# An antibody Fv against a VRR-NUC domain protein

The surface this antibody covers is built from neighbouring helices of a VRR-NUC domain protein, an adjoining loop and the two ends of the target chain. It mixes hydrophobic and charged side chains, and includes an acidic C-terminal tail. Nothing here comes from a binding experiment: every structure and every outcome is a prediction.

Target sequence: MIKQRNKKGLLEYYLADQPKATSKQKSRLEKYEQKDLNFHCKHQFPEHYDSCFHIVNESGKSGSAQYGAELNARGRKPGVPDWFVMVPIGKYHGLIVELKREYKKDGRPTPAEIIFMQRQESLGYKCIIAYGFRAALIAINDYLTDNID

Starting antibody: VH: DVQLQESGPSLVKPSQTLSLTCSVTGDPRFILYWSWIRKFPGNRLEYMGYVDIFDDTDYNPSLKSRISITRDTSKNQYYLDLNSVTTEDTATYYCANGPHKYWGQGTLVTVSA VL: DIVLTQSPATLSVTPGNSVSLSCRASQSVENKLHWYQQKSHESPRLLIKFADRLLSGIPSRFSGSGSGTDFTLSINSVETEDFGMYFCQQRYNDPVTFGGGTKLEIK

Numbering is sequential along each chain. Antibody residues are marked VH or VL, and unmarked residues belong to the target. At the outset, VH lies against the helices and VL meets the tail. Each mutant is made from the best design so far and compared with it.

1. Q: What does VH D52→N + F54→N do? Both sit in CDR-H2, where VH D52 has no steady partner and VH F54 rests against H40, F133, R134 and L137. A: The mutant ranks far worse, and no reliable binding pose emerges. A small polar amide is probably a poor substitute for a ring on this largely hydrophobic patch, though the lost charge at VH 52 could also matter.

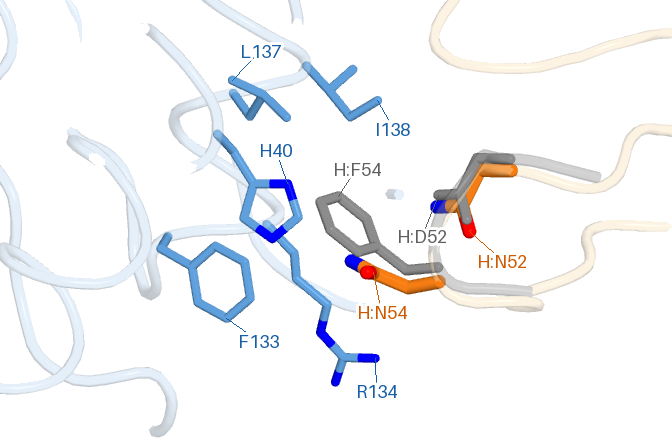
VH F54→N + D52→N laid onto the earlier design's pose near H40, F133, R134 and L137, with old side chains gray, new ones orange and target residues blue. Only one of the repeated predictions is pictured each time, with dashes for its possible hydrogen bonds; the discussion ignores those that don't recur across predictions.

2. Q: How does VH L32→S + D56→W fare? VH L32, in CDR-H1, touches Q44, L137, I138 and N141, while VH D56, in CDR-H2, forms a salt bridge with R134. A: The predicted effect is strongly negative, and the antibody's placement becomes uncertain. Serine offers little hydrophobic surface and tryptophan cannot replace a negative charge, so either change could be responsible.

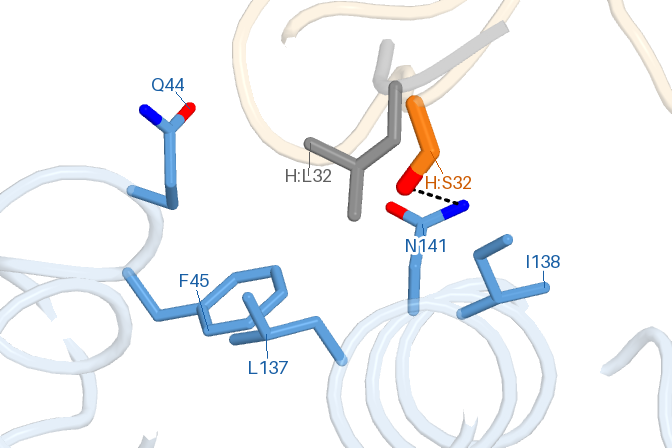
VH L32→S with Q44, L137, I138 and N141.

3. Q: What about VH F54→N + VL F50→H? VH F54 covers the patch around F133, and VL F50, in CDR-L2, lies along the tail at N147, I148 and D149. A: This pair underperforms badly in silico, with no trustworthy pose. Each chain trades a phenyl ring for something smaller and more polar, plausibly weakening two separate parts of the interface.

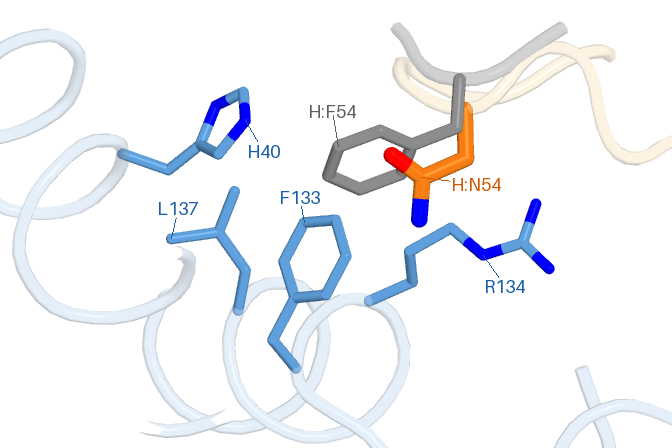
VH F54→N laid onto the earlier design's pose, beside H40, F133, R134 and L137.

4. Q: What follows from VH F30→Y + L32→V? In CDR-H1, VH F30 nestles among F45, H48, L144 and T145, and VH L32 reaches Q44, L137, I138 and N141. A: The mutant ranks better, and both changes are carried forward. VH Y30 keeps the ring's contacts and adds a hydrogen bond to E47. The shorter VH V32 lets go of L137, and VH I53 no longer touches Q44. A hydroxyl suits a hydrophobic site with an acidic rim, which may explain the gain, but valine's share cannot be separated out.

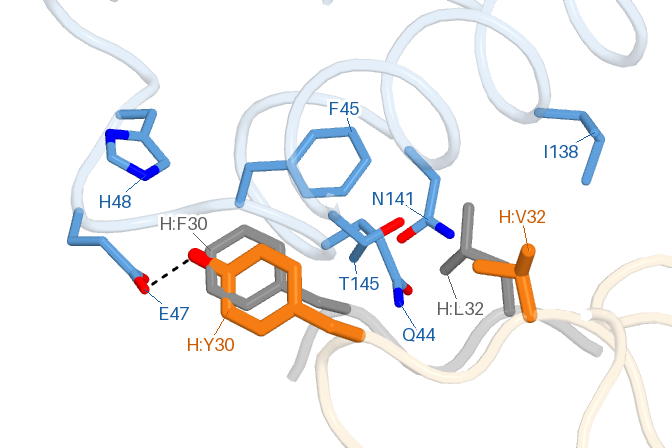
VH F30→Y + L32→V with Q44, F45, E47, H48, I138 and N141.

5. Q: Where does VH Y30→F + F54→L lead? VH Y30 sits against F45 and its neighbours and hydrogen-bonds to E47; VH F54 contacts H40, F133, R134 and L137. A: It ranks far worse, without a dependable pose. The starting design docked with phenylalanine at VH 30, so suspicion falls mainly on the leucine. Hydrophobicity alone may be insufficient at VH 54, where a broad, flat ring seems to fit.

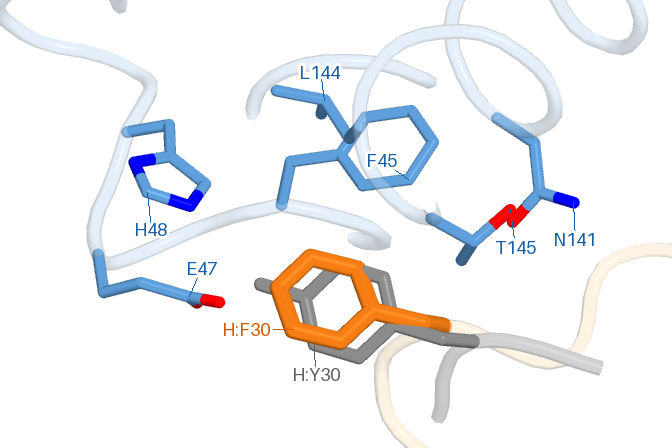
VH Y30→F with F45, E47, H48, L144 and T145.

6. Q: What is the effect of VH Y30→E + F54→S? The old rings occupy the sites around F45 and F133, respectively. A: The predicted effect is heavily negative, and the complex cannot be placed with confidence. Glutamate would bring a negative charge close to E47, while serine would leave much of the other site uncovered.

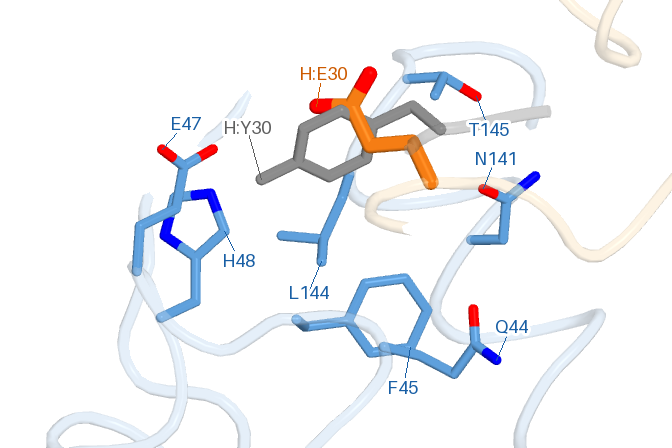
VH Y30→E with F45, E47, H48, L144 and T145.

7. Q: How does CDR-H1 respond to VH R29→Q + Y30→W? VH R29 forms a salt bridge with E47, which also hydrogen-bonds to VH Y30 in its site beside F45. A: The mutant underperforms by a wide margin in silico. VH Q29 finds no steady partner, and VH W30 retains only F45. VH I53 regains Q44, but VL R53 loses its salt bridge to D146. E47 is left without these CDR-H1 partners, and the indole may be too bulky to settle where tyrosine does.

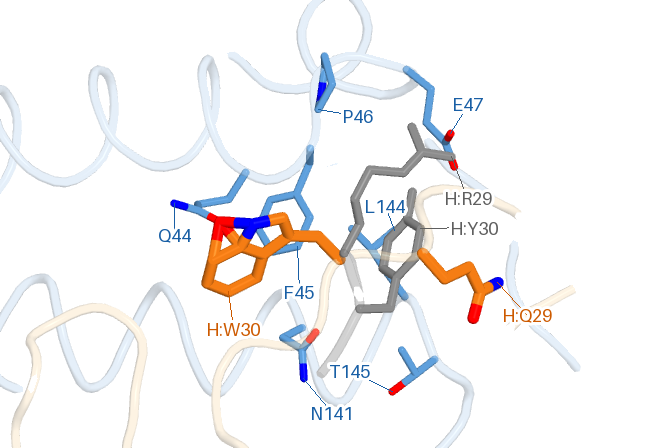
VH Y30→W + R29→Q with F45, P46, E47, L144 and T145.

8. Q: What comes of VH I31→Q + P99→S? VH I31, in CDR-H1, only grazes Q44, and VH P99, in CDR-H3, leans on N147. A: The predicted effect is positive, so both changes join the best design so far. VH Q31 brushes Q44 and N141, and VH S99 makes only faint contact with N147. These contacts do not explain the gain, although polar side chains may be comfortable beside such amides.

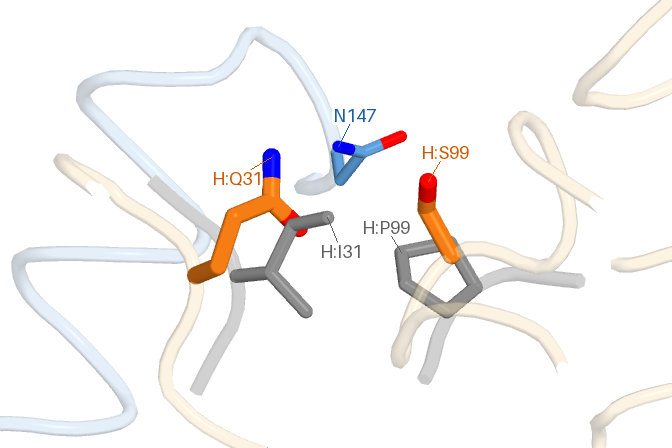
VH I31→Q + P99→S, with target residue N147.

9. Q: What happens with VH D52→E + VL R53→K? VH D52 just reaches I138, while VL R53, in CDR-L2, forms salt bridges with D146 and D149. A: Although the charges are preserved, the mutant ranks far worse. VH E52 skims M1 and I138, and VL K53 keeps D149 but loses D146. Arginine's broad guanidinium group may span the acidic tail in a way lysine cannot, though the longer glutamate could contribute too.

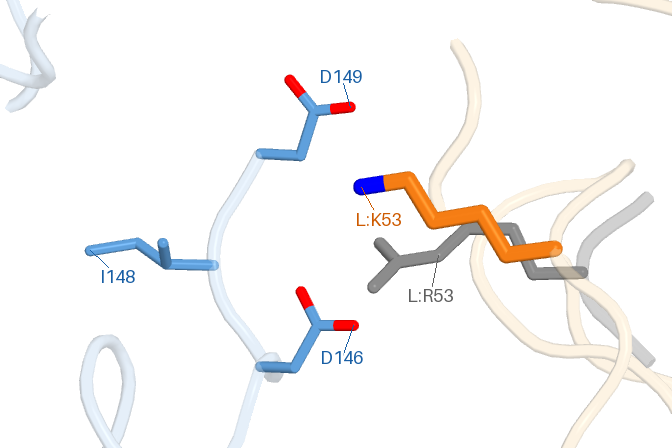
VL R53→K with D146, I148 and D149.

10. Q: How does VH D56→Q + VL N31→D compare? VH D56 pairs with R134, and VL N31, in CDR-L1, hydrogen-bonds to D149. A: It ranks much worse. VH Q56 gives up the salt bridge and rests on L15, while VL D31 pairs with the target's K91. Contacts along the tail shift: VL F50 moves from D149 to D146, VL K32 touches D149, and VL K49 loses its hydrogen bond to the D146 backbone. VH Y30 also loses a backbone hydrogen bond to N141. Leaving R134 unpaired and putting an acid near the acidic tail are both plausible costs.

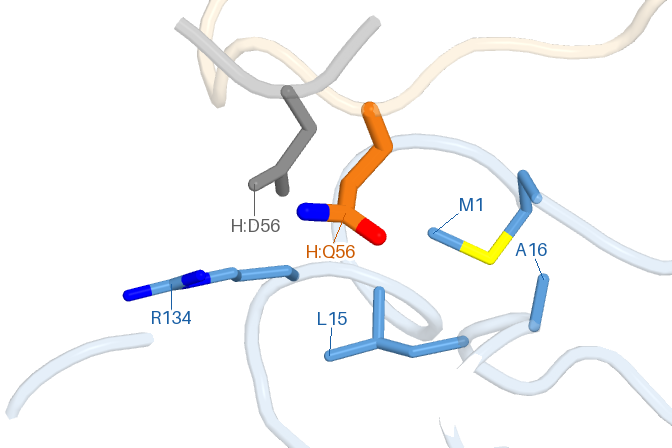
VH D56→Q with M1, L15, A16 and R134.

11. Q: And VH P28→L + F54→D? VH P28, in CDR-H1, has a glancing contact with Q44, and VH F54 lies against H40, F133, R134 and L137. A: The predicted effect is sharply negative, with no convincing pose. Aspartate might in principle pair with R134, but it cannot cover F133 and L137. Every replacement of VH F54 so far has come with an uncertain pose, which strongly implicates the ring, even though each had a companion change.

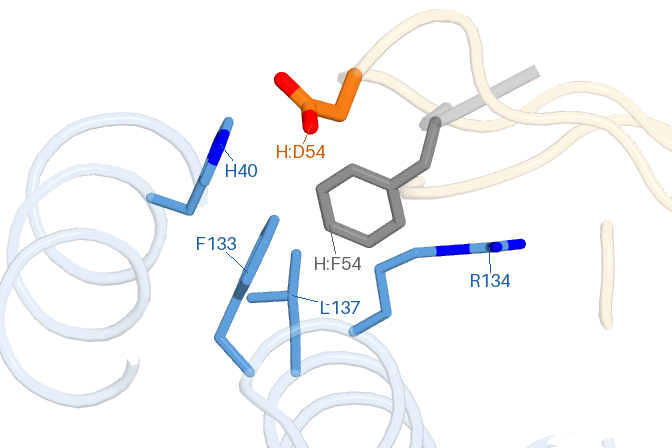
VH F54→D with H40, F133, R134 and L137.

12. Q: What does VH Y30→R + V32→L bring? VH Y30 contacts F45, H48, L144 and T145 and hydrogen-bonds to E47 and N141; VH V32 touches Q44, I138 and N141. A: This mutant falls far behind, underperforming in silico. VH R30 forms a salt bridge with E47 and a hydrogen bond to H48, and keeps N141 and T145, but abandons F45 and L144. VH L32 recovers L137, VH I53 touches Q44, and VL K32 pairs with D149. The added contacts apparently do not make up for losing the ring's hydrophobic packing, although restoring leucine may also play a part.

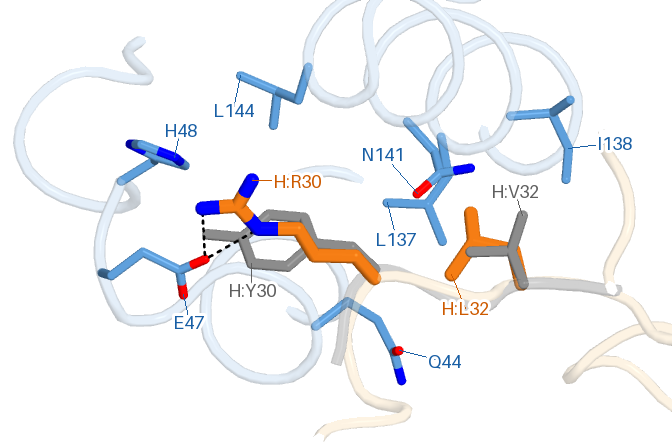
VH Y30→R + V32→L with Q44, E47, H48, L137, I138 and L144.

13. Q: What results from VH D58→Y + VL N31→R? VH D58, in CDR-H2, makes no lasting target contact, and VL N31 hydrogen-bonds to D149. A: The mutant outperforms the best design so far in silico, and both changes stay. VL R31 lies against D149 and forms a salt bridge with it, while VL Y92 and VL N93 in CDR-L3 gain hydrogen bonds to Q4. VH Y58 still has no steady partner. A positive charge facing the acidic tail is the likelier explanation, though an indirect effect of the tyrosine remains possible.

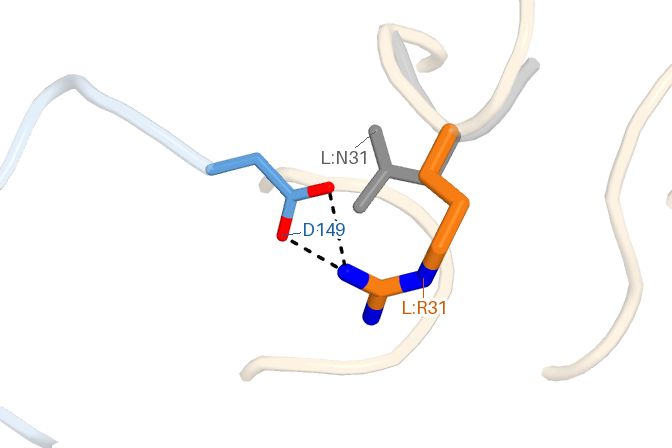
VL N31→R beside D149.

14. Q: How does VL R31→N + N93→T turn out? VL R31 holds D149 through packing and a salt bridge, and VL N93 hydrogen-bonds to Q4. A: It ranks worse. VL N31 offers D149 only a hydrogen bond, and VL T93 has no steady contact. The salt bridge between VL E30 and R5 disappears, as does the backbone hydrogen bond from VL Y92 to Q4. VL seems to loosen its hold on both ends of the target.

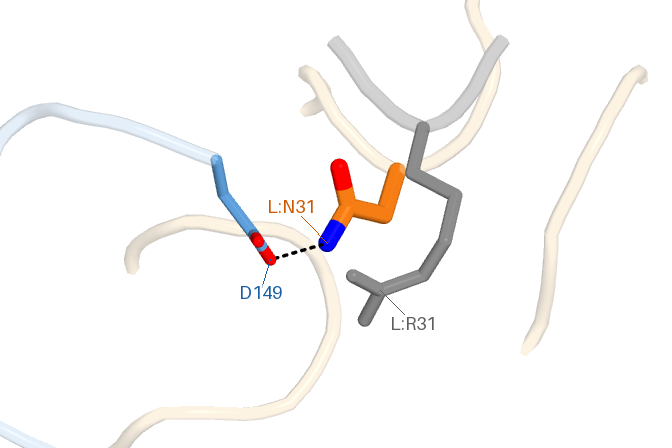
VL R31→N beside D149.

15. Q: What about VL R91→N + D94→E, both in CDR-L3? VL R91 has no regular target partner, and VL D94 lightly brushes M1. A: The ranking is essentially unchanged, and the pair is not kept. VL N91 stays out of steady contact, VL E94 grazes M1 and I2, and VH Y33 loses a hydrogen bond to K3. The changed positions appear peripheral enough to tolerate these side chains.

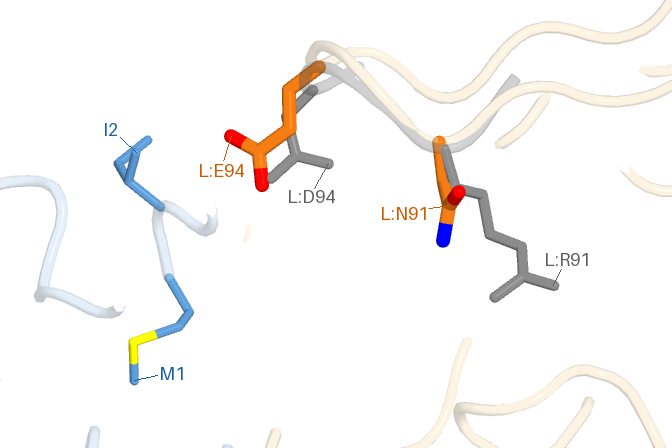
VL D94→E + R91→N with M1 and I2.

16. Q: What is the effect of VL R31→N + D94→E? VL R31 is paired with D149, and VL D94 sits at the fringe near M1. A: The predicted effect is negative. VL N31 trades the salt bridge for a hydrogen bond, VL E94 skims M1 and I2, and VL K32 comes close to the like-charged R5. Since VL D94→E was part of a neutral pair in mutant 15, and mutant 14 also lost ground with VL R31→N, removing the arginine is the probable cause.

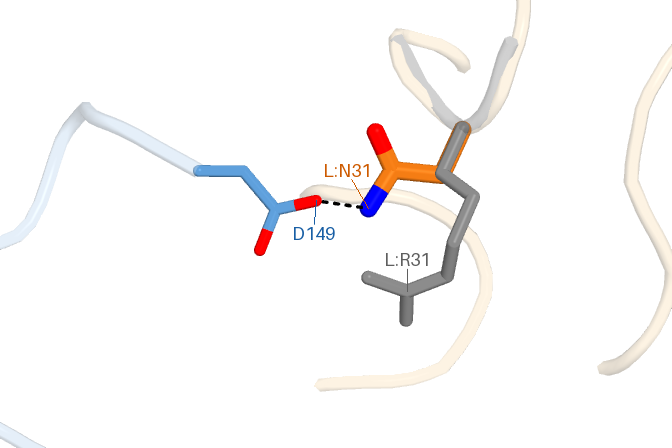
VL R31→N with target residue D149.

The best design overall is mutant 13, carrying VH F30→Y + I31→Q + L32→V + D58→Y + P99→S + VL N31→R. It ranks far better than the start, and its interface is predicted with confidence.

Final antibody: VH: DVQLQESGPSLVKPSQTLSLTCSVTGDPRYQVYWSWIRKFPGNRLEYMGYVDIFDDTYYNPSLKSRISITRDTSKNQYYLDLNSVTTEDTATYYCANGSHKYWGQGTLVTVSA VL: DIVLTQSPATLSVTPGNSVSLSCRASQSVERKLHWYQQKSHESPRLLIKFADRLLSGIPSRFSGSGSGTDFTLSINSVETEDFGMYFCQQRYNDPVTFGGGTKLEIK

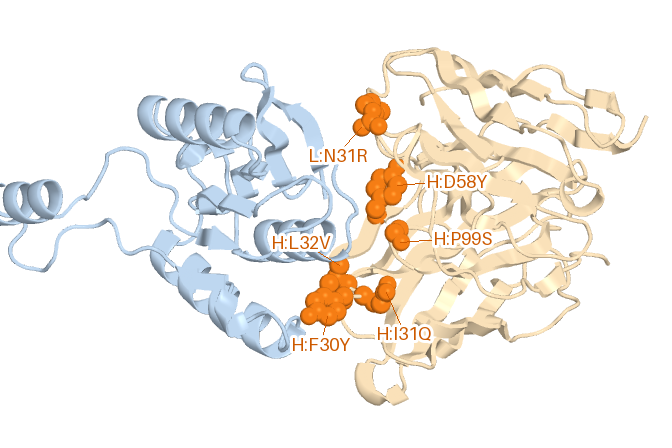
The whole final complex, with the target pale blue, the antibody pale orange and side chains that differ from the start as orange spheres.

So what does this target want from a binder? On the helical face, the predictions favor two aromatic anchors: phenylalanine at VH 54, against H40, F133, R134 and L137, and tyrosine at VH 30, covering F45 and L144 while bonding to E47. A compact hydrophobic residue at VH 32 sits between them on I138. Complementary charges flank the rings, with VH R29 facing E47 and VH D56 facing R134.

Along the acidic tail, the predictions favor positive side chains around the ring of VL F50: arginine at VL 31 for D149, and arginine at VL 53 and the framework lysine VL K49 for D146. The target's N-terminus takes polar partners, with VH Y50 and VH Y33 bonding to M1 and K3, VL Y92 and VL N93 to Q4, and VL E30 to R5.

The changes to avoid, bearing in mind that all were modelled in pairs, are non-aromatic residues at VH 54, charged or oversized ones at VH 30, serine at VH 32, loss of the charges at VH 29 and VH 56, an acid at VL 31, and lysine in place of VL R53.